# Binder design against a Streptomyces arabinose-binding domain protein

The target is an alpha-L-arabinofuranosidase B arabinose-binding domain-containing protein from Streptomyces.

Target sequence: MPDLSLSSNNFPDFYVIERVGDVDIAKIETDIDRGNATFGWSGLQLDFGETGQLQRAVAPLGFYLRIDPLDGFRVHGKFYTAIVDAAVKAEVLEESTFVLERAEIDPEQVSFHSVKFPDRFLRHRNFQLFAEPVSTPADLQDACFRIAAPLAQGR

Starting minibinder: MKKYLLVGTLYKDGDPASIIVLLDEVDEEKIEKIKELLEKKAEEEELESILIEPYYDPDAEPSEETISFDPDESEEEIAKLALKKLREQ

Predicted structure:
Amino acid sequence: MPDLSLSSNNFPDFYVIERVGDVDIAKIETDIDRGNATFGWSGLQLDFGETGQLQRAVAPLGFYLRIDPLDGFRVHGKFYTAIVDAAVKAEVLEESTFVLERAEIDPEQVSFHSVKFPDRFLRHRNFQLFAEPVSTPADLQDACFRIAAPLAQGR
Amino acid sequence: MKKYLLVGTLYKDGDPASIIVLLDEVDEEKIEKIKELLEKKAEEEELESILIEPYYDPDAEPSEETISFDPDESEEEIAKLALKKLREQ
Repeated sequence: MPDLSLSSNNFPDFYVIERVGDVDIAKIETDIDRGNATFGWSGLQLDFGETGQLQRAVAPLGFYLRIDPLDGFRVHGKFYTAIVDAAVKAEVLEESTFVLERAEIDPEQVSFHSVKFPDRFLRHRNFQLFAEPVSTPADLQDACFRIAAPLAQGR
Repeated sequence: MKKYLLVGTLYKDGDPASIIVLLDEVDEEKIEKIKELLEKKAEEEELESILIEPYYDPDAEPSEETISFDPDESEEEIAKLALKKLREQ
């Protein structure tokens, strides 16, 4: 499972960060921030066209970046490994699953295309992460991320 | 009353550790008191940089990754046992 961080292509000093359920982009200032901005991709490699999940790579573990359709498609850190009900677990997994794609606005960079909601991509809006349709050049900029080295040592 | 996770991340000599407390059927007042007690106890033990926040999670179940408590247990006992588990990591 490759570890990584994700910076915003149009706000390159801002990284995707998960802080006790909230997923945002933010400047990274502390050791806690570095840990909260370090994720693992569930695939074996970071290859375009692969499906996978983004999960925390630094404690607390077991949290996935999950699209919440009941909260305006806000992306949350969801404690996946604690889910016992098989139907709930499968639904949360699907809501946490993305296709890694070349970003339309900059094909050297990446976008995350929702598997469960195939008209939606991960994007930041007001420094928060959502899954939304992206159609305008401004939307496409917000959905473009840079894969970078992990900001903390995980696990 | 709701099911909450109280999720804590703290650092000891640069090493991250975490705590996940599963609290069923508690209100916001009890959660905030437990959080305050955990923060106070962590400061008394000179643990660095702590972030402890309640997190609503109706789908979480007891597991090896969580500490579960009866809603009738005192805030002080919950905070004490949670910190003990954190020290054992």

Every structure and binding outcome here is a computed prediction, not a measurement.

## Contacts near target I32 and P60

Trial 1 changes S to D at position 49. The variant is predicted to engage the target more strongly than the starting design and becomes the baseline. Both residues rest against target I32 from a binder loop, and the aspartate also brings a like charge near target D31. These contacts do not explain the gain.

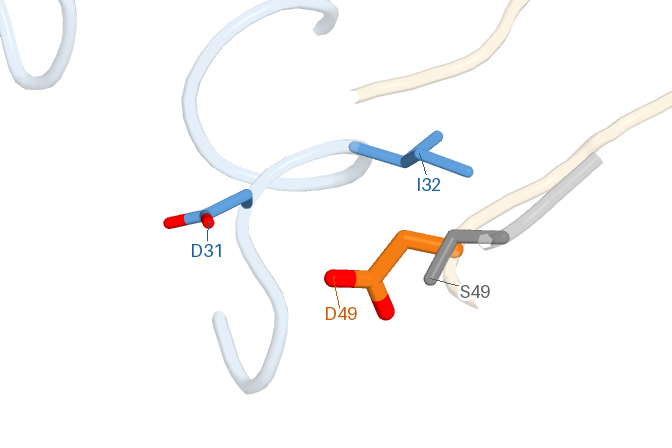
S to D at position 49 beside target D31 and I32, with the old side chain gray, the new one orange and target residues blue. Only one of the repeated predictions is pictured each time, with dashes for its possible hydrogen bonds; only those that persist from model to model count as bonds in the text.

Trial 2 changes T to V at position 9 and E to D at position 64. The predicted effect is favorable, and both edits carry forward. On the first strand, binder T9 only grazes target I32, A59 and P60, whereas valine packs against P60. Position 64 makes no lasting contact either way. Replacing a hydroxyl with a methyl beside the proline ring is the likelier cause, though the edits are not separated.

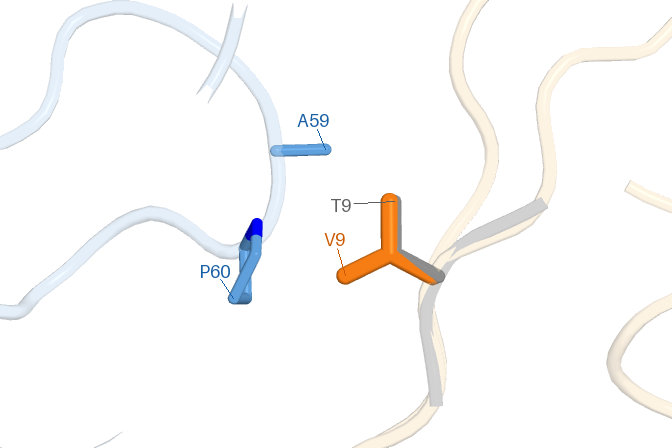
T to V at position 9, with target A59 and P60.

## The long loop and neighboring strands

Trial 3 changes D to E at position 59 and E to P at position 65. Set against the baseline, this is a far weaker predicted binder and is discarded. Binder D59 forms a salt bridge with target K78 and touches V88, while binder E65 hydrogen-bonds to target T81. The variant has no reliable placement. Glutamate may overreach the bridge, and proline cannot supply the side-chain hydrogen bond.

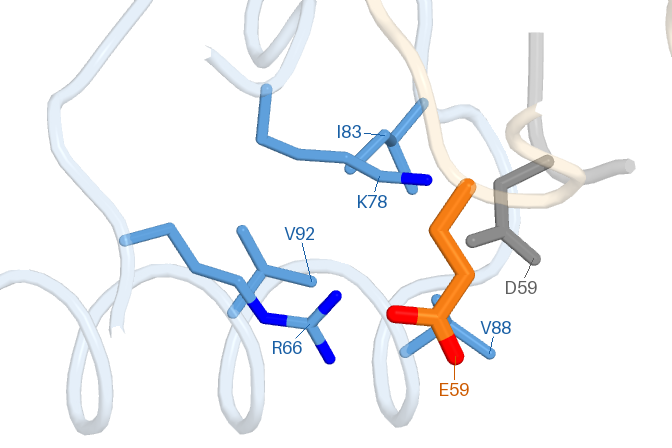
D to E at position 59, overlaid on the earlier pose, with target R66, K78, I83, V88 and V92.

Trial 4 changes Y to K at position 11 and E to T at position 65. Predicted affinity drops sharply, so the baseline stands. Binder Y11 lies against target D31 and I32 and hydrogen-bonds to the D31 backbone. Lysine lacks its flat ring, and threonine may be too short to reach target T81. Neither explanation can be checked, because the variant's pose is uncertain.

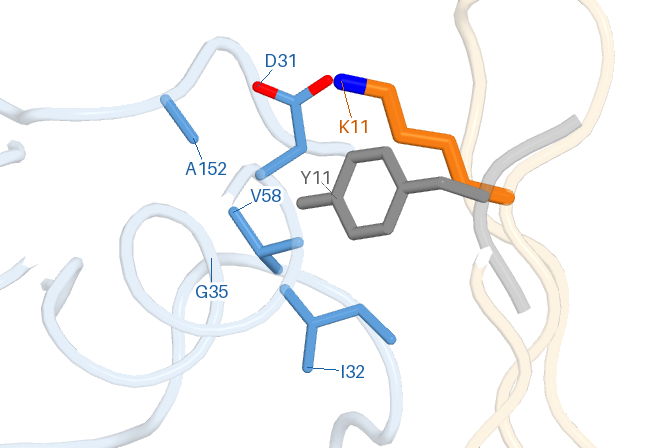
Y to K at position 11, with target D31, I32, G35, V58 and A152.

Trial 5 changes I to L at position 20, Y to F at position 55 and D to F at position 59. Modelled with the target, the variant appears much weaker and is set aside. In the baseline, binder I20 contacts target P60, F63 and F79, and binder Y55 also meets F63. No dependable pose emerges for the variant. Phenylalanine at 59 cannot pair with target K78, but the two subtler edits could matter too.

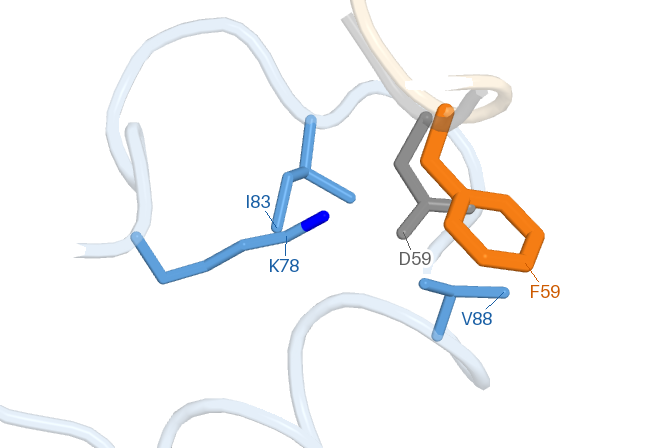
D to F at position 59, overlaid on the earlier pose, with target K78, I83 and V88.

Trial 6 changes L to K at position 51, T to V at position 66 and I to L at position 67. The variant is dropped, with weaker predicted binding. On the third strand, binder L51 touches target V20 and I32, while lysine retains only I32. Position 66 stays against target F79, and 67 stays out of steady contact. A charged side chain plausibly suits this nonpolar patch less well.

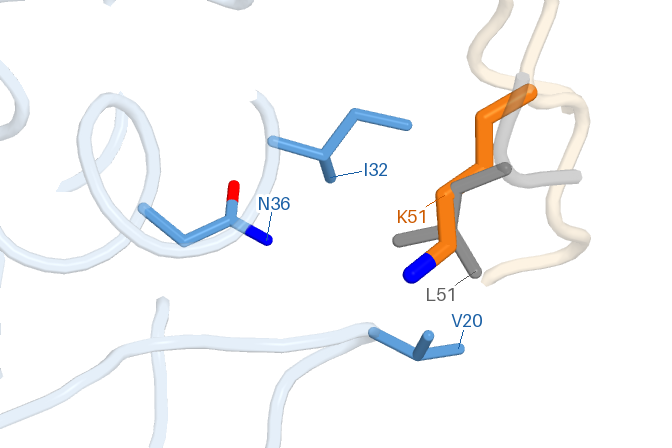
L to K at position 51, with target V20, I32 and N36.

Trial 7 changes V to L at position 7, Y to K at position 55 and A to D at position 60. The variant is predicted to engage the target far less strongly and is not kept. Binder V7 fits against target V20 and P60, binder Y55 against target F63, and binder A60 just brushes target A82. Added bulk at 7 or new charges beside nonpolar residues could be responsible, but the model finds no convincing arrangement.

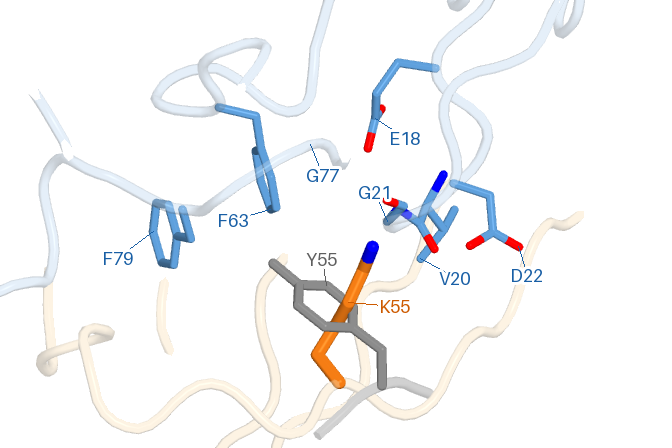
Y to K at position 55, overlaid on the earlier pose, with target E18, V20, G21, D22, F63, G77 and F79.

Trial 8 changes I to V at position 20 and T to F at position 66. The prediction is strongly unfavorable, leaving the baseline unchanged. Both original residues touch target F79. Valine may underfill the space beside target P60 and F63, while phenylalanine may crowd F79. With the docking unresolved, both ideas remain inferences.

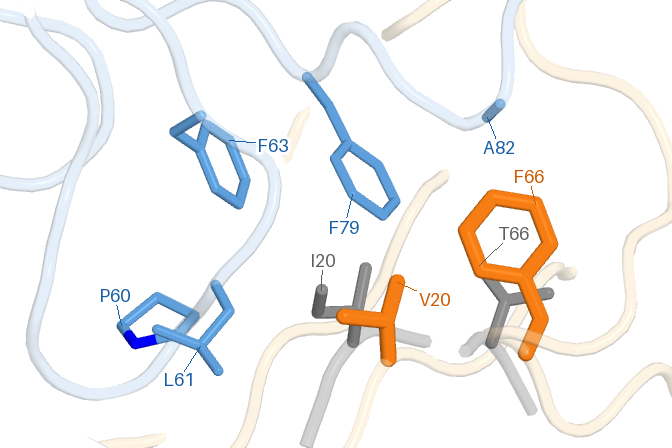
I to V at position 20 and T to F at position 66, with target P60, L61, F63, F79 and A82.

Trial 9 changes V to A at position 7 and E to G at position 65. Against the baseline, this is a much weaker predicted binder and is discarded. Alanine offers less surface to target V20 and P60, and glycine removes the side chain that bonds to target T81. Either loss could explain why no well-defined complex is found.

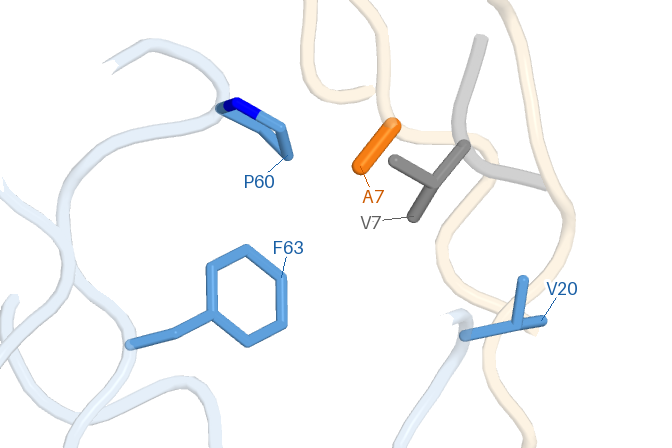
V to A at position 7, with target V20, P60 and F63.

Trial 10 changes E to D at position 53, D to K at position 57 and E to K at position 65. Computed affinity falls steeply, and the baseline stays. The binder adopts a different pose. Position 57 trades its salt bridge with target K78 for one with E29, and 65 leaves target T81 to pair with D22. Position 53 moves from target V20 to I32, near the like charge of D33. The charge reversals probably disfavor the original pose, and the new bridges do not compensate.

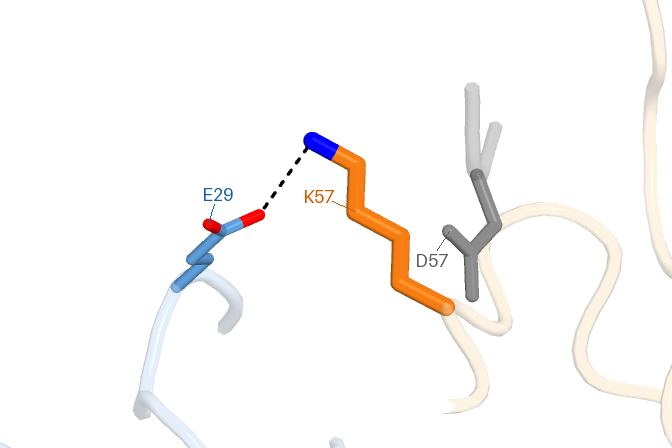
D to K at position 57 beside target E29, with the old binder overlaid on the new pose.

## The sheet over target P60 and V20

Trial 11 changes V to I at position 9, S to A at position 18 and E to Q at position 53. In the modelled complex the variant appears stronger, and it becomes the baseline. The partners stay the same: target P60 for position 9, A59 and P60 for 18, and V20 for 53. Adding a carbon, removing a hydroxyl and neutralizing a charge may each suit this nonpolar surface, but their contributions are not separated.

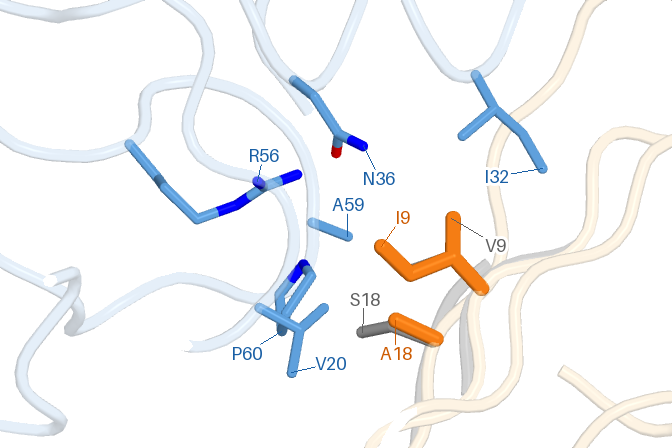
V to I at position 9 and S to A at position 18, with target V20, I32, N36, R56, A59 and P60.

Trial 12 changes I to T at position 9. The edit is dropped, as predicted binding weakens. Packing against target P60 gives way to glancing contact with I32, A59 and P60. Binder Y55 also loses target F63 and gains a hydrogen bond to the target G77 backbone. This lone edit supports a preference for a nonpolar side chain at 9, consistent with trial 2.

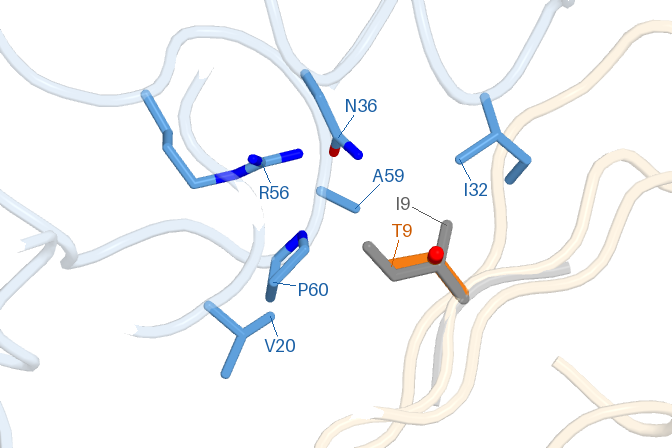
I to T at position 9, with target V20, I32, N36, R56, A59 and P60.

## Around target V58, R19 and K78

Trial 13 changes P to F at position 16 and L to Y at position 51. The variant is predicted to engage the target more strongly and becomes the baseline. Binder P16 touches target V58 and R155, whereas phenylalanine keeps V58 and reaches D31, G35 and A152. Binder L51, by now touching only target I32, gives way to a tyrosine that also covers R19 and V20 and hydrogen-bonds to the R19 backbone.

Nearby, binder I9 picks up target I32 as binder Y11 and D49 lose it, and binder Y55 bonds to the target G77 backbone. The broader coverage by two aromatic rings plausibly explains the gain, though neither is tested alone.

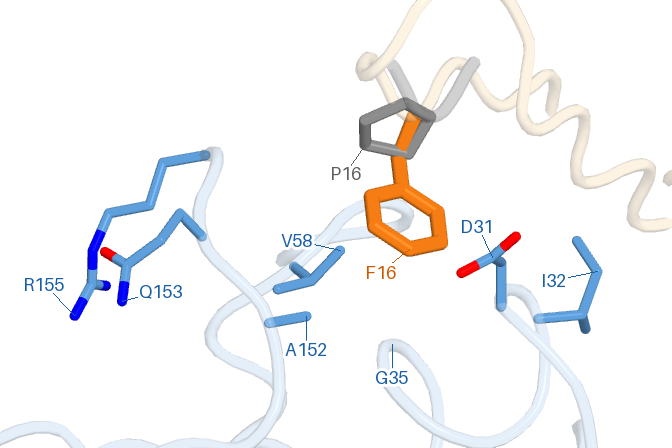
P to F at position 16, with target D31, I32, G35, V58, A152, Q153 and R155.

Trial 14 changes D to L at position 59 and E to D at position 65. The predicted effect is highly unfavorable, and neither edit is kept. Leucine cannot form the salt bridge to target K78, and aspartate keeps its charge but may fall short of target T81. The variant cannot be placed with confidence.

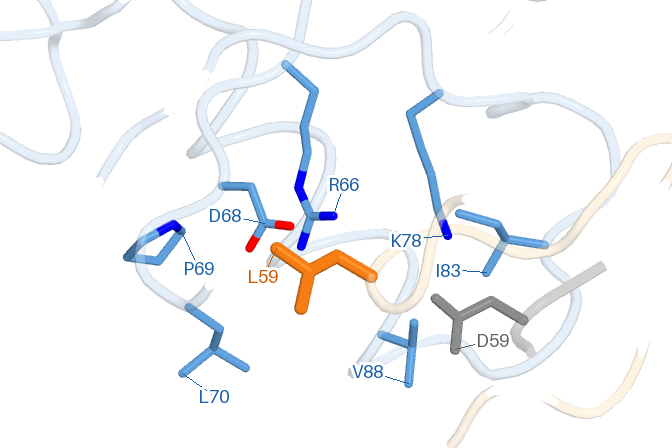
D to L at position 59, overlaid on the earlier pose, with target R66, D68, P69, L70, K78, I83 and V88.

Trial 15 changes A to P at position 18. Compared with the baseline, this is a far weaker predicted binder and is discarded. Binder A18 sits in the second strand against target A59 and P60. Proline lacks a backbone NH and restricts backbone geometry, so it may distort that strand, which would explain the absence of a credible pose.

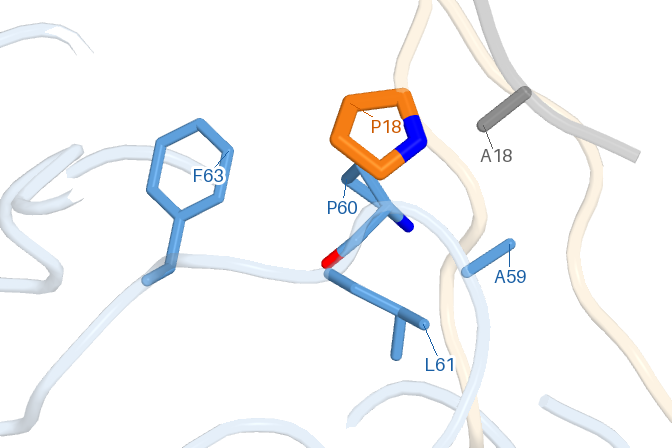
A to P at position 18, overlaid on the earlier pose, with target A59, P60, L61 and F63.

## What the target wants

The best design comes from trial 13 and carries the edits of trials 1, 2 and 11. Its interface is confidently modelled, and its predicted binding is far stronger than the starting design's.

Final sequence: MKKYLLVGILYKDGDFAAIIVLLDEVDEEKIEKIKELLEKKAEEEELEDIYIQPYYDPDAEPSDETISFDPDESEEEIAKLALKKLREQ

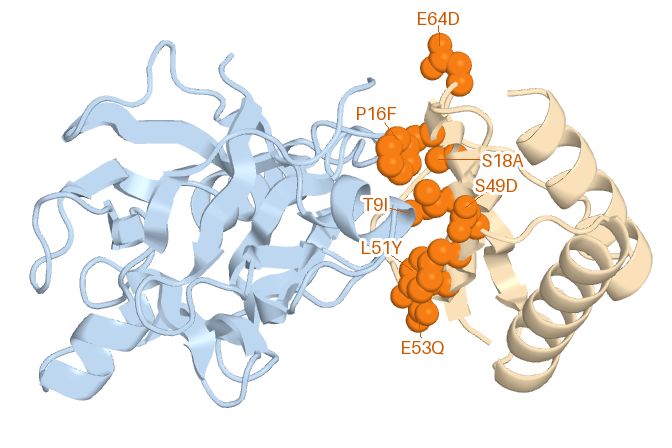
The whole final complex, with the target pale blue, the binder pale orange and side chains that differ from the start as orange spheres.

The predictions favor a largely nonpolar sheet over target V20, I32, A59, P60, F63 and F79. Binder V7, I9 and I20 supply branched side chains, A18 a small one and Q53 a neutral one. Around them, the favored design places aromatic residues: binder Y11 and F16 near target D31, with Y51 and Y55 bonding to the target backbone at R19 and G77. It also retains binder D49, whose benefit is unexplained.

In the long loop, the predictions favor keeping binder D57 and D59 paired with target K78, E65 bonded to target T81, T66 against target F79, and the backbone of E61 bonded to that of target A82. Every variant altering 59 or 65 is predicted to bind far worse, although each carries other edits too.

The clearest things to avoid are threonine at binder position 9 and proline at 18, each tested alone. Combined edits also argue, less directly, against resizing 7 or 20, putting lysine at 11, 51 or 55, and reversing the loop's negative charges.